The target is a single-stranded DNA-binding protein from Bacillales.

Target sequence: MDCLKLAIQEVENLNPGEMFLVKDLFKGYEWNRLAIGDRRSLGALFLHEVKYGELSGVIEIGIKSSANQQQYKKR

Starting antibody Fv, numbered sequentially along each chain: VH: QVQLVQSGAEVKKPGASVKVSCKAFGYTFTNSIMHWVRQAPGQGLEWVGWINVYLGRTRYAQKFQGRVTMTRDTSISTAYMELSRLRSDDTAVYYCARGNIFLGNALDSWGQGTMVTVSS VL: DIQMTQSPSSVSASVGDRVTIACQASQYIDDELNWYQQRPGKAPQLLIYKATSLHSGVPSRFSGSGSGTDFTLTINSLQPEDFATYYCQQPGRKADTFGGGTKLEIK

Predicted structure:
Amino acid sequence: MDCLKLAIQEVENLNPGEMFLVKDLFKGYEWNRLAIGDRRSLGALFLHEVKYGELSGVIEIGIKSSANQQQYKKR
Amino acid sequence: QVQLVQSGAEVKKPGASVKVSCKAFGYTFTNSIMHWVRQAPGQGLEWVGWINVYLGRTRYAQKFQGRVTMTRDTSISTAYMELSRLRSDDTAVYYCARGNIFLGNALDSWGQGTMVTVSS
Amino acid sequence: DIQMTQSPSSVSASVGDRVTIACQASQYIDDELNWYQQRPGKAPQLLIYKATSLHSGVPSRFSGSGSGTDFTLTINSLQPEDFATYYCQQPGRKADTFGGGTKLEIK
């Protein structure tokens, strides 16, 4: 599926130490086109890749933002 | 209702391969992780691996690496596990189980199990 | 790989009793521990996820506690249908692992 794959690919463009939300890996208009359910599924699938998948050890899980969004950090 | 329906029991000879199917109902199949867990007679649960249904990416337990292949067909909402070079100690019930990505990947729905018997 | 040690391996108890089952991880796993019930001849069913969260439809007599490495499943006021084997499980980066199971027998 294109959105998760694109998000994983975009991680490669981050510098070590950069903090981000999943939505930051997309242009604003690209993110806004996604249905709310698709955004939730994308967020959960991305978290799975960070915990158990290919991004494990590459991305740190941070605390949630004040808007209750999962924050990440490139190692 | 979430439901996982597995293919029927199999009897195989040592050295053969088996492919077990698991058809999903009642949820969006592509937004899930499918696990496979086996249980030898009278024994505990043993994790075999998972497939990310969305990506097709897999992770296998080390003891099965090189002998197991997990795939899926999203057009019919079905996951597969194929185990090759079967031995008598592969005799077990094989379960598929959905990893719920919203519940910390807890296995919240299980198939009925497929008995695979390996005997000469 | 993380090892999960369950104790006891079996327990006998009467209807109405309170039963506790322990699970110990070989490494710190925070709250990433799940509990399952398996009745004879049936597939396992999720009871508790994230150490303490009761899965939908599970009776309130079941509870989970613990974090880090030491976890407990508690069944208050044991019922006949609770006769089963219980497993803890941790989802790991390299591999998921299950505890060896605890068989609960009703006297």

All structures and changes in binding are computational predictions, unconfirmed by measurement.

## Candidate 1: heavy N105S

Against the starting design, heavy N105S wins on predicted affinity and is carried forward. In CDR-H3, Asn105 rests against target His48, whereas serine forms a hydrogen bond to target Tyr52. A short side chain ending in a hydroxyl seems to suit the space near these rings.

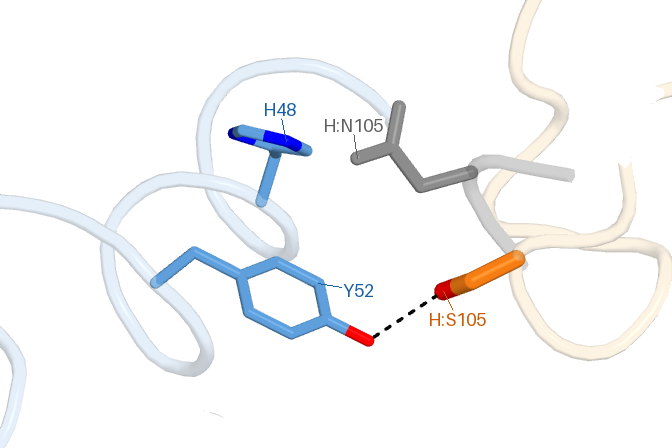
Heavy N105S, with the old side chain gray, the new one orange, and target His48 and Tyr52 blue. These views use one predicted model apiece and draw its polar contacts as dashes; a bond that most other predictions lack is treated as absent in the text.

## Candidate 2: heavy S105H

The computed affinity of heavy S105H, set against the best design so far, comes out far behind. Histidine gives up the bond to target Tyr52 and lies against target His48, as asparagine does. Both larger residues apparently make a poor trade, and Ser105 stays.

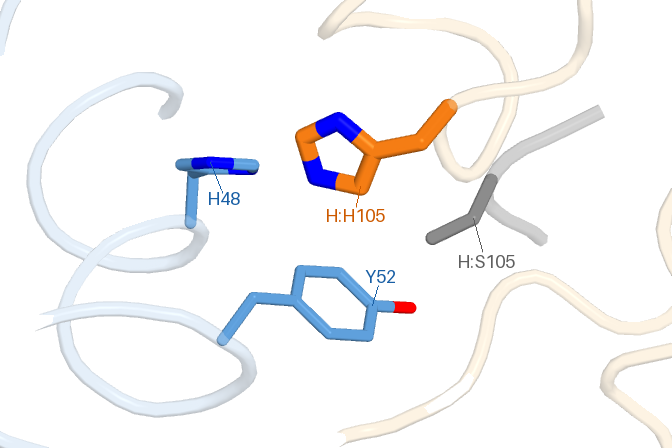
Heavy S105H beside target His48 and Tyr52.

## Candidate 3: heavy W50F + heavy L55H + light E32V

Heavy W50F + heavy L55H + light E32V is estimated to boost binding, and all three mutations are kept. In CDR-H2, the smaller Phe50 retains contact with target His48 and also meets Tyr52. Heavy Leu55 lies against target Leu4, Lys5 and Glu49, while histidine instead hydrogen-bonds to Glu49. In CDR-L1, valine forfeits the salt bridge to target Lys51 and finds no steady partner. This comparison alone cannot assign the credit.

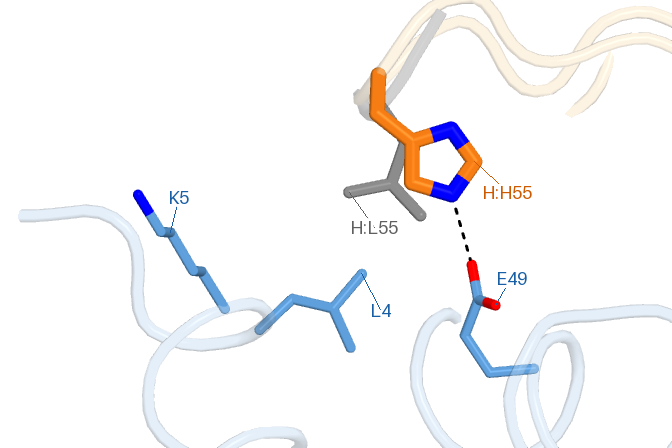
Heavy L55H beside target Leu4, Lys5 and Glu49.

## Candidate 4: heavy N31Y + heavy H55N + light P91F

Heavy N31Y + heavy H55N + light P91F is predicted to be a much weaker binder than the best design so far. In CDR-H1, tyrosine shifts the hydrogen bond from target Ser41 to Asp38 and loses touch with Leu45. Heavy Asn55 still bonds to target Glu49. In CDR-L3, where proline only grazes target Tyr52, phenylalanine gains packing and a backbone hydrogen bond.

Meanwhile, heavy Ile101 leaves target Leu47, His48 and Tyr52 for Leu45. The added bulk may unseat CDR-H3, though no single mutation can be blamed. None is kept.

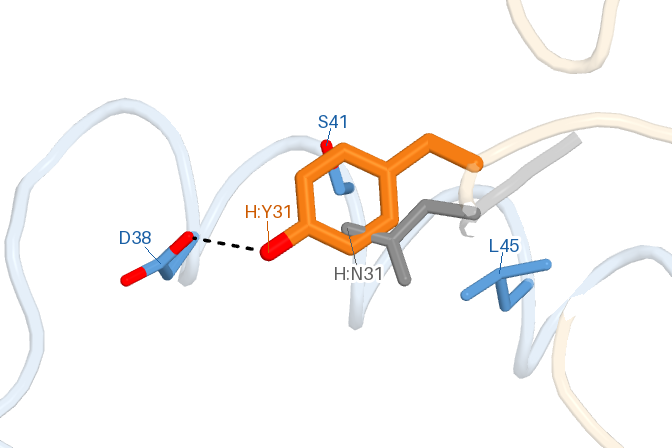
Heavy N31Y near target Asp38, Ser41 and Leu45.

## Candidate 5: heavy H55L

With heavy H55L, the modelled interaction with the target suffers greatly. Leucine touches target Leu4, Lys5, Ile8 and Glu49 but cannot hydrogen-bond to the carboxylate. Other contacts shift too, with heavy Ile101 losing target Leu47 and His48. This isolated reversal suggests that histidine contributes to the gain in candidate 3, perhaps because a directional bond helps align the loops. His55 stays.

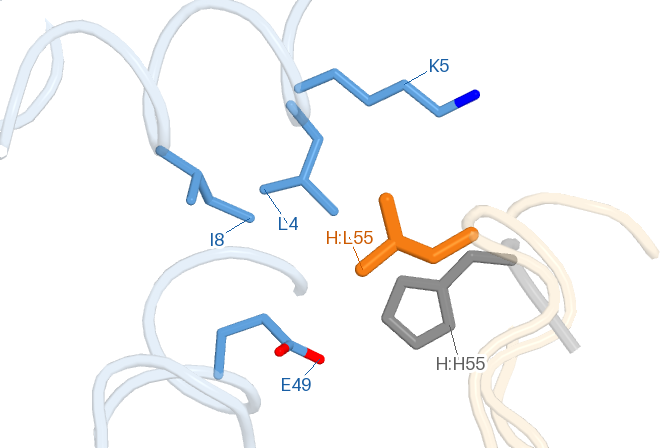
Heavy H55L among target Leu4, Lys5, Ile8 and Glu49.

## Candidate 6: heavy I33L + heavy F102D + light G92S

With heavy I33L + heavy F102D + light G92S, the predicted grip on the target is far looser than before, and the set is dropped. Beforehand, heavy Ile33 contacts target His48, heavy Phe102 covers target Ala44 and Leu47, and light Gly92 skims target Tyr52. The candidate cannot be placed reliably, so its contacts are unknown. One plausible cost is stripping water from a charged aspartate over a nonpolar patch.

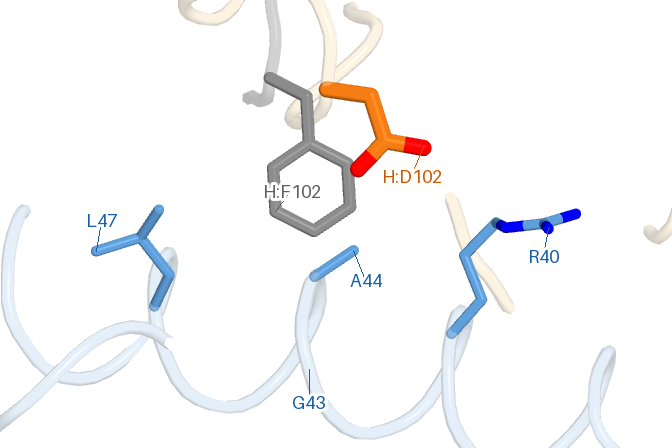
Heavy F102D laid onto the earlier pose, near target Arg40, Gly43, Ala44 and Leu47.

## Candidate 7: heavy Y54R

Against the best design so far, heavy Y54R loses heavily on predicted affinity and is set aside. Tyr54 in CDR-H2 hydrogen-bonds to target Asp2 and nestles against Leu4 and Leu45. Arginine could in principle pair with the aspartate, but it probably replaces the ring poorly beside the leucines. No dependable structure emerges to check this.

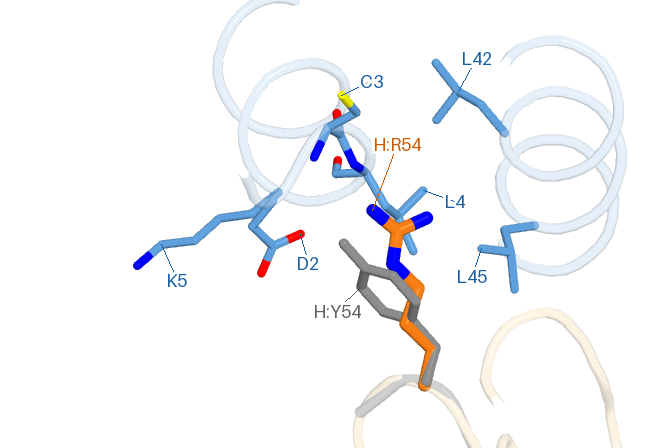
Heavy Y54R laid onto the earlier pose, with target residues including Asp2, Leu4 and Leu45.

## Candidate 8: heavy R57T

The computed affinity of heavy R57T comes out far behind that of the best design so far. Arg57 in CDR-H2 forms a salt bridge with Glu54 in a target loop. The new binding geometry is uncertain, but threonine lacks both the charge and the reach for that pairing, a likely reason for the loss. Arg57 stays.

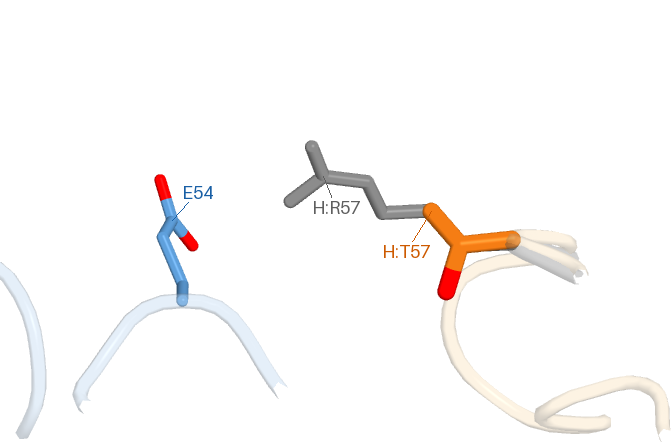
Heavy R57T laid onto the earlier pose, beside target Glu54.

## Candidate 9: heavy H55K + I101E + F102L

Heavy H55K + I101E + F102L is estimated to diminish binding sharply and is discarded. It replaces the histidine bonded to target Glu49 along with the CDR-H3 pair that covers target Ala44, Leu47, His48 and Tyr52. Glutamate seems ill suited to this largely nonpolar helix face, but with simultaneous mutations and no trustworthy placement, the cause remains open.

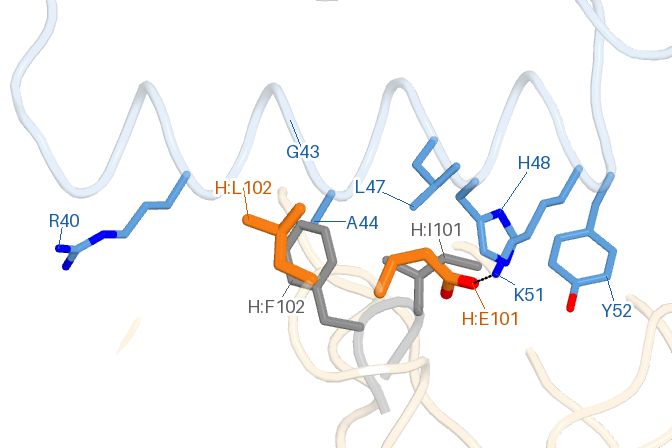
Heavy I101E + F102L, with target residues including Ala44, Leu47, His48 and Tyr52.

## Candidate 10: heavy F50H + R59Y + F102M

Heavy F50H + R59Y + F102M, set against the best design so far, is a much weaker predicted binder and is not kept. Heavy Phe50 and Arg59 both lean on target Tyr52, and the arginine also hydrogen-bonds to its backbone. The mutations may disturb this arrangement, while flexible methionine may cover target Ala44 and Leu47 less well than a ring. The modelled complex is too uncertain to tell.

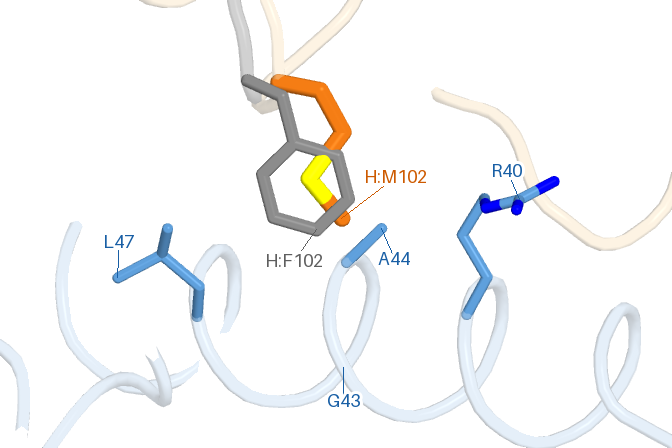
Heavy F102M laid onto the earlier pose, near target Arg40, Gly43, Ala44 and Leu47.

## Candidate 11: heavy N31L + H55L + F102G

With heavy N31L + H55L + F102G, the predicted interaction suffers severely, and the set is rejected. No clear binding mode emerges. Leucine side chains cannot supply the former hydrogen bonds to target Ser41 and Glu49, and glycine has no side chain to lay over target Ala44 and Leu47. H55L is costly on its own, so the share of the other mutations is unknown.

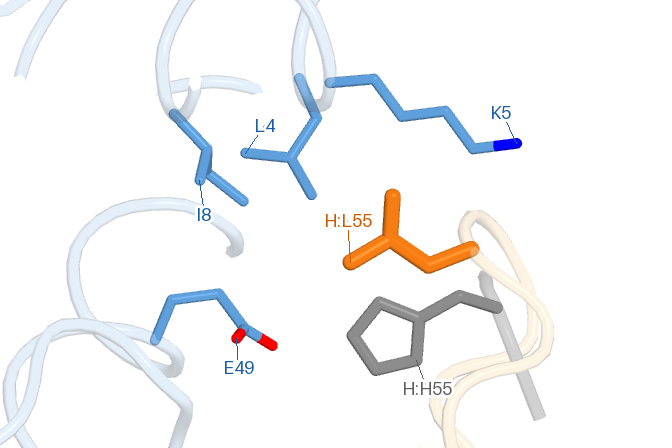
Heavy H55L near target Leu4, Lys5, Ile8 and Glu49.

## Candidate 12: heavy I101Y

The expected grip of heavy I101Y on the target is far looser than before. Ile101 fits among target Ala44, Leu47, His48 and Tyr52. A long, rigid tyrosine is probably too large for that niche, although the candidate yields no reliable structure to show it. Isoleucine stays.

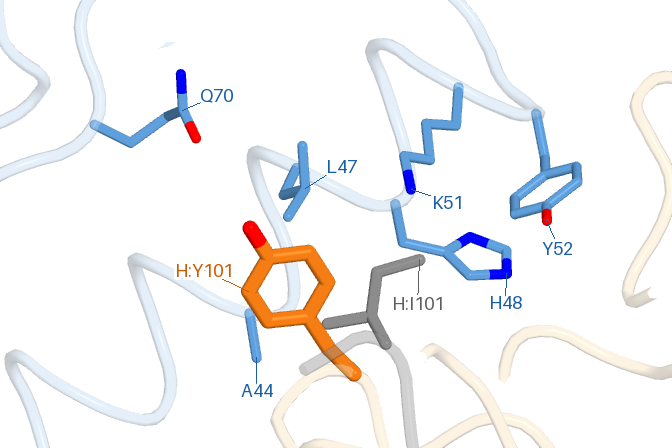
Heavy I101Y laid onto the earlier pose, with target residues including Ala44, Leu47, His48 and Tyr52.

## Candidate 13: light V32E

Against the best design so far, light V32E wins on predicted affinity and is carried forward. Valine makes no lasting target contact, whereas the restored glutamate regains its salt bridge with target Lys51. Charge pairing likely explains the gain, which suggests that candidate 3 improves despite its light-chain mutation.

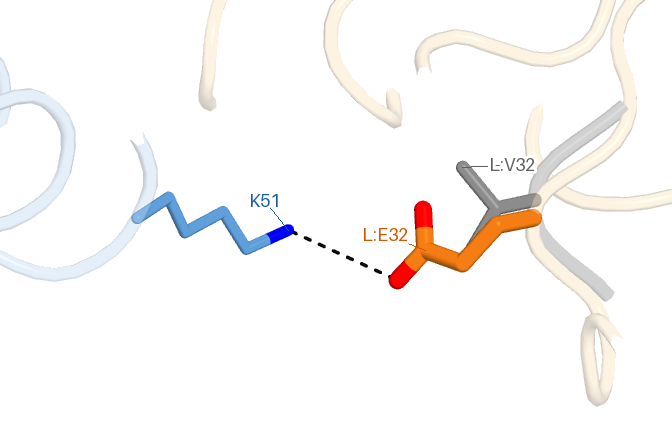
Light V32E beside target Lys51.

## Candidate 14: heavy Y54F

The computed affinity of heavy Y54F comes out behind that of the best design so far, which now includes light Glu32. Phenylalanine preserves the packing against target Leu4 and Leu45 but loses the hydrogen bond and contact with Asp2. The side chains differ only by a hydroxyl, so that group appears to matter. Tyr54 stays.

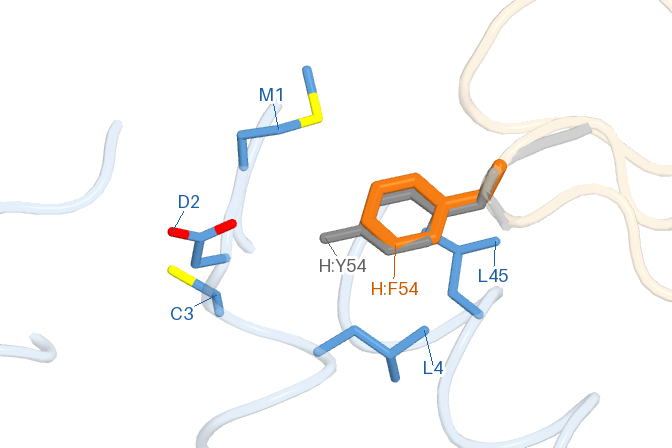
Heavy Y54F, with target residues including Asp2, Leu4 and Leu45.

## Candidate 15: heavy I101L

Heavy I101L is estimated to diminish binding and is not adopted. Leucine keeps target Ala44 and His48 but exchanges Leu47 and Tyr52 for Leu45. Target Tyr52 also loses its hydrogen bonds to heavy Ser105 and the backbone of light Pro91, and light Lys50 comes near the like-charged target Lys51. A new bond from heavy Tyr54 to the backbone of target Cys3 apparently fails to compensate. Branching seems to matter here even when size is unchanged.

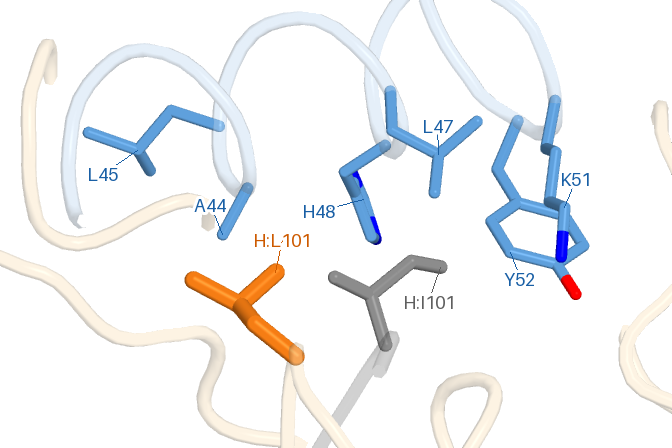
Heavy I101L among target Ala44, Leu45, Leu47, His48, Lys51 and Tyr52.

## The resulting design

Candidate 13 is the best overall, differing from the start by heavy W50F + L55H + N105S. Its predicted binding is far better than that of the starting design, and its interface is modelled with moderate confidence.

Final sequence: VH: QVQLVQSGAEVKKPGASVKVSCKAFGYTFTNSIMHWVRQAPGQGLEWVGFINVYHGRTRYAQKFQGRVTMTRDTSISTAYMELSRLRSDDTAVYYCARGNIFLGSALDSWGQGTMVTVSS VL: DIQMTQSPSSVSASVGDRVTIACQASQYIDDELNWYQQRPGKAPQLLIYKATSLHSGVPSRFSGSGSGTDFTLTINSLQPEDFATYYCQQPGRKADTFGGGTKLEIK

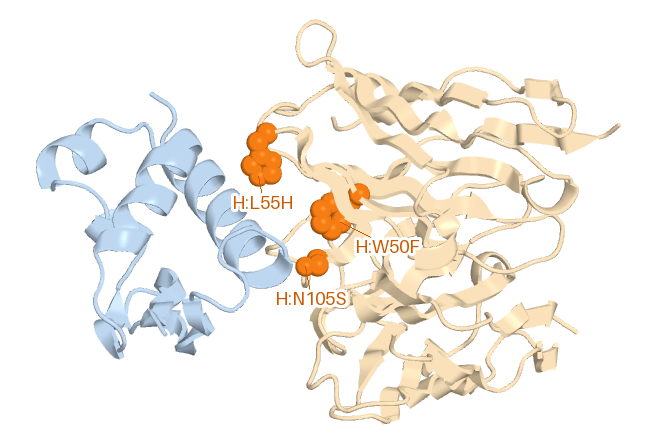
The final complex, with the target pale blue, the binder pale orange and side chains that differ from the start as orange spheres.

## What the predictions favor

The predictions favor closely fitted nonpolar side chains along the target's helical face from Ala44 to Tyr52. Heavy Ile101 is preferred over both leucine and tyrosine. Heavy Ile33, Phe50 and Phe102 complete this surface, though none is varied alone.

Around that core, they favor matched polar partners: heavy His55 for target Glu49, a small heavy Ser105 for target Tyr52, and heavy Tyr54 with its hydroxyl at target Asp2 and its ring against target Leu4 and Leu45. Opposite charges pair heavy Arg57 with target Glu54 and light Glu32 with target Lys51.

The changes to avoid are extra bulk at heavy 101 or 105, leucine at heavy 55, and removal of either salt bridge. Acidic residues at heavy 101 or 102 also look unfavorable, though that evidence comes only from combined mutations.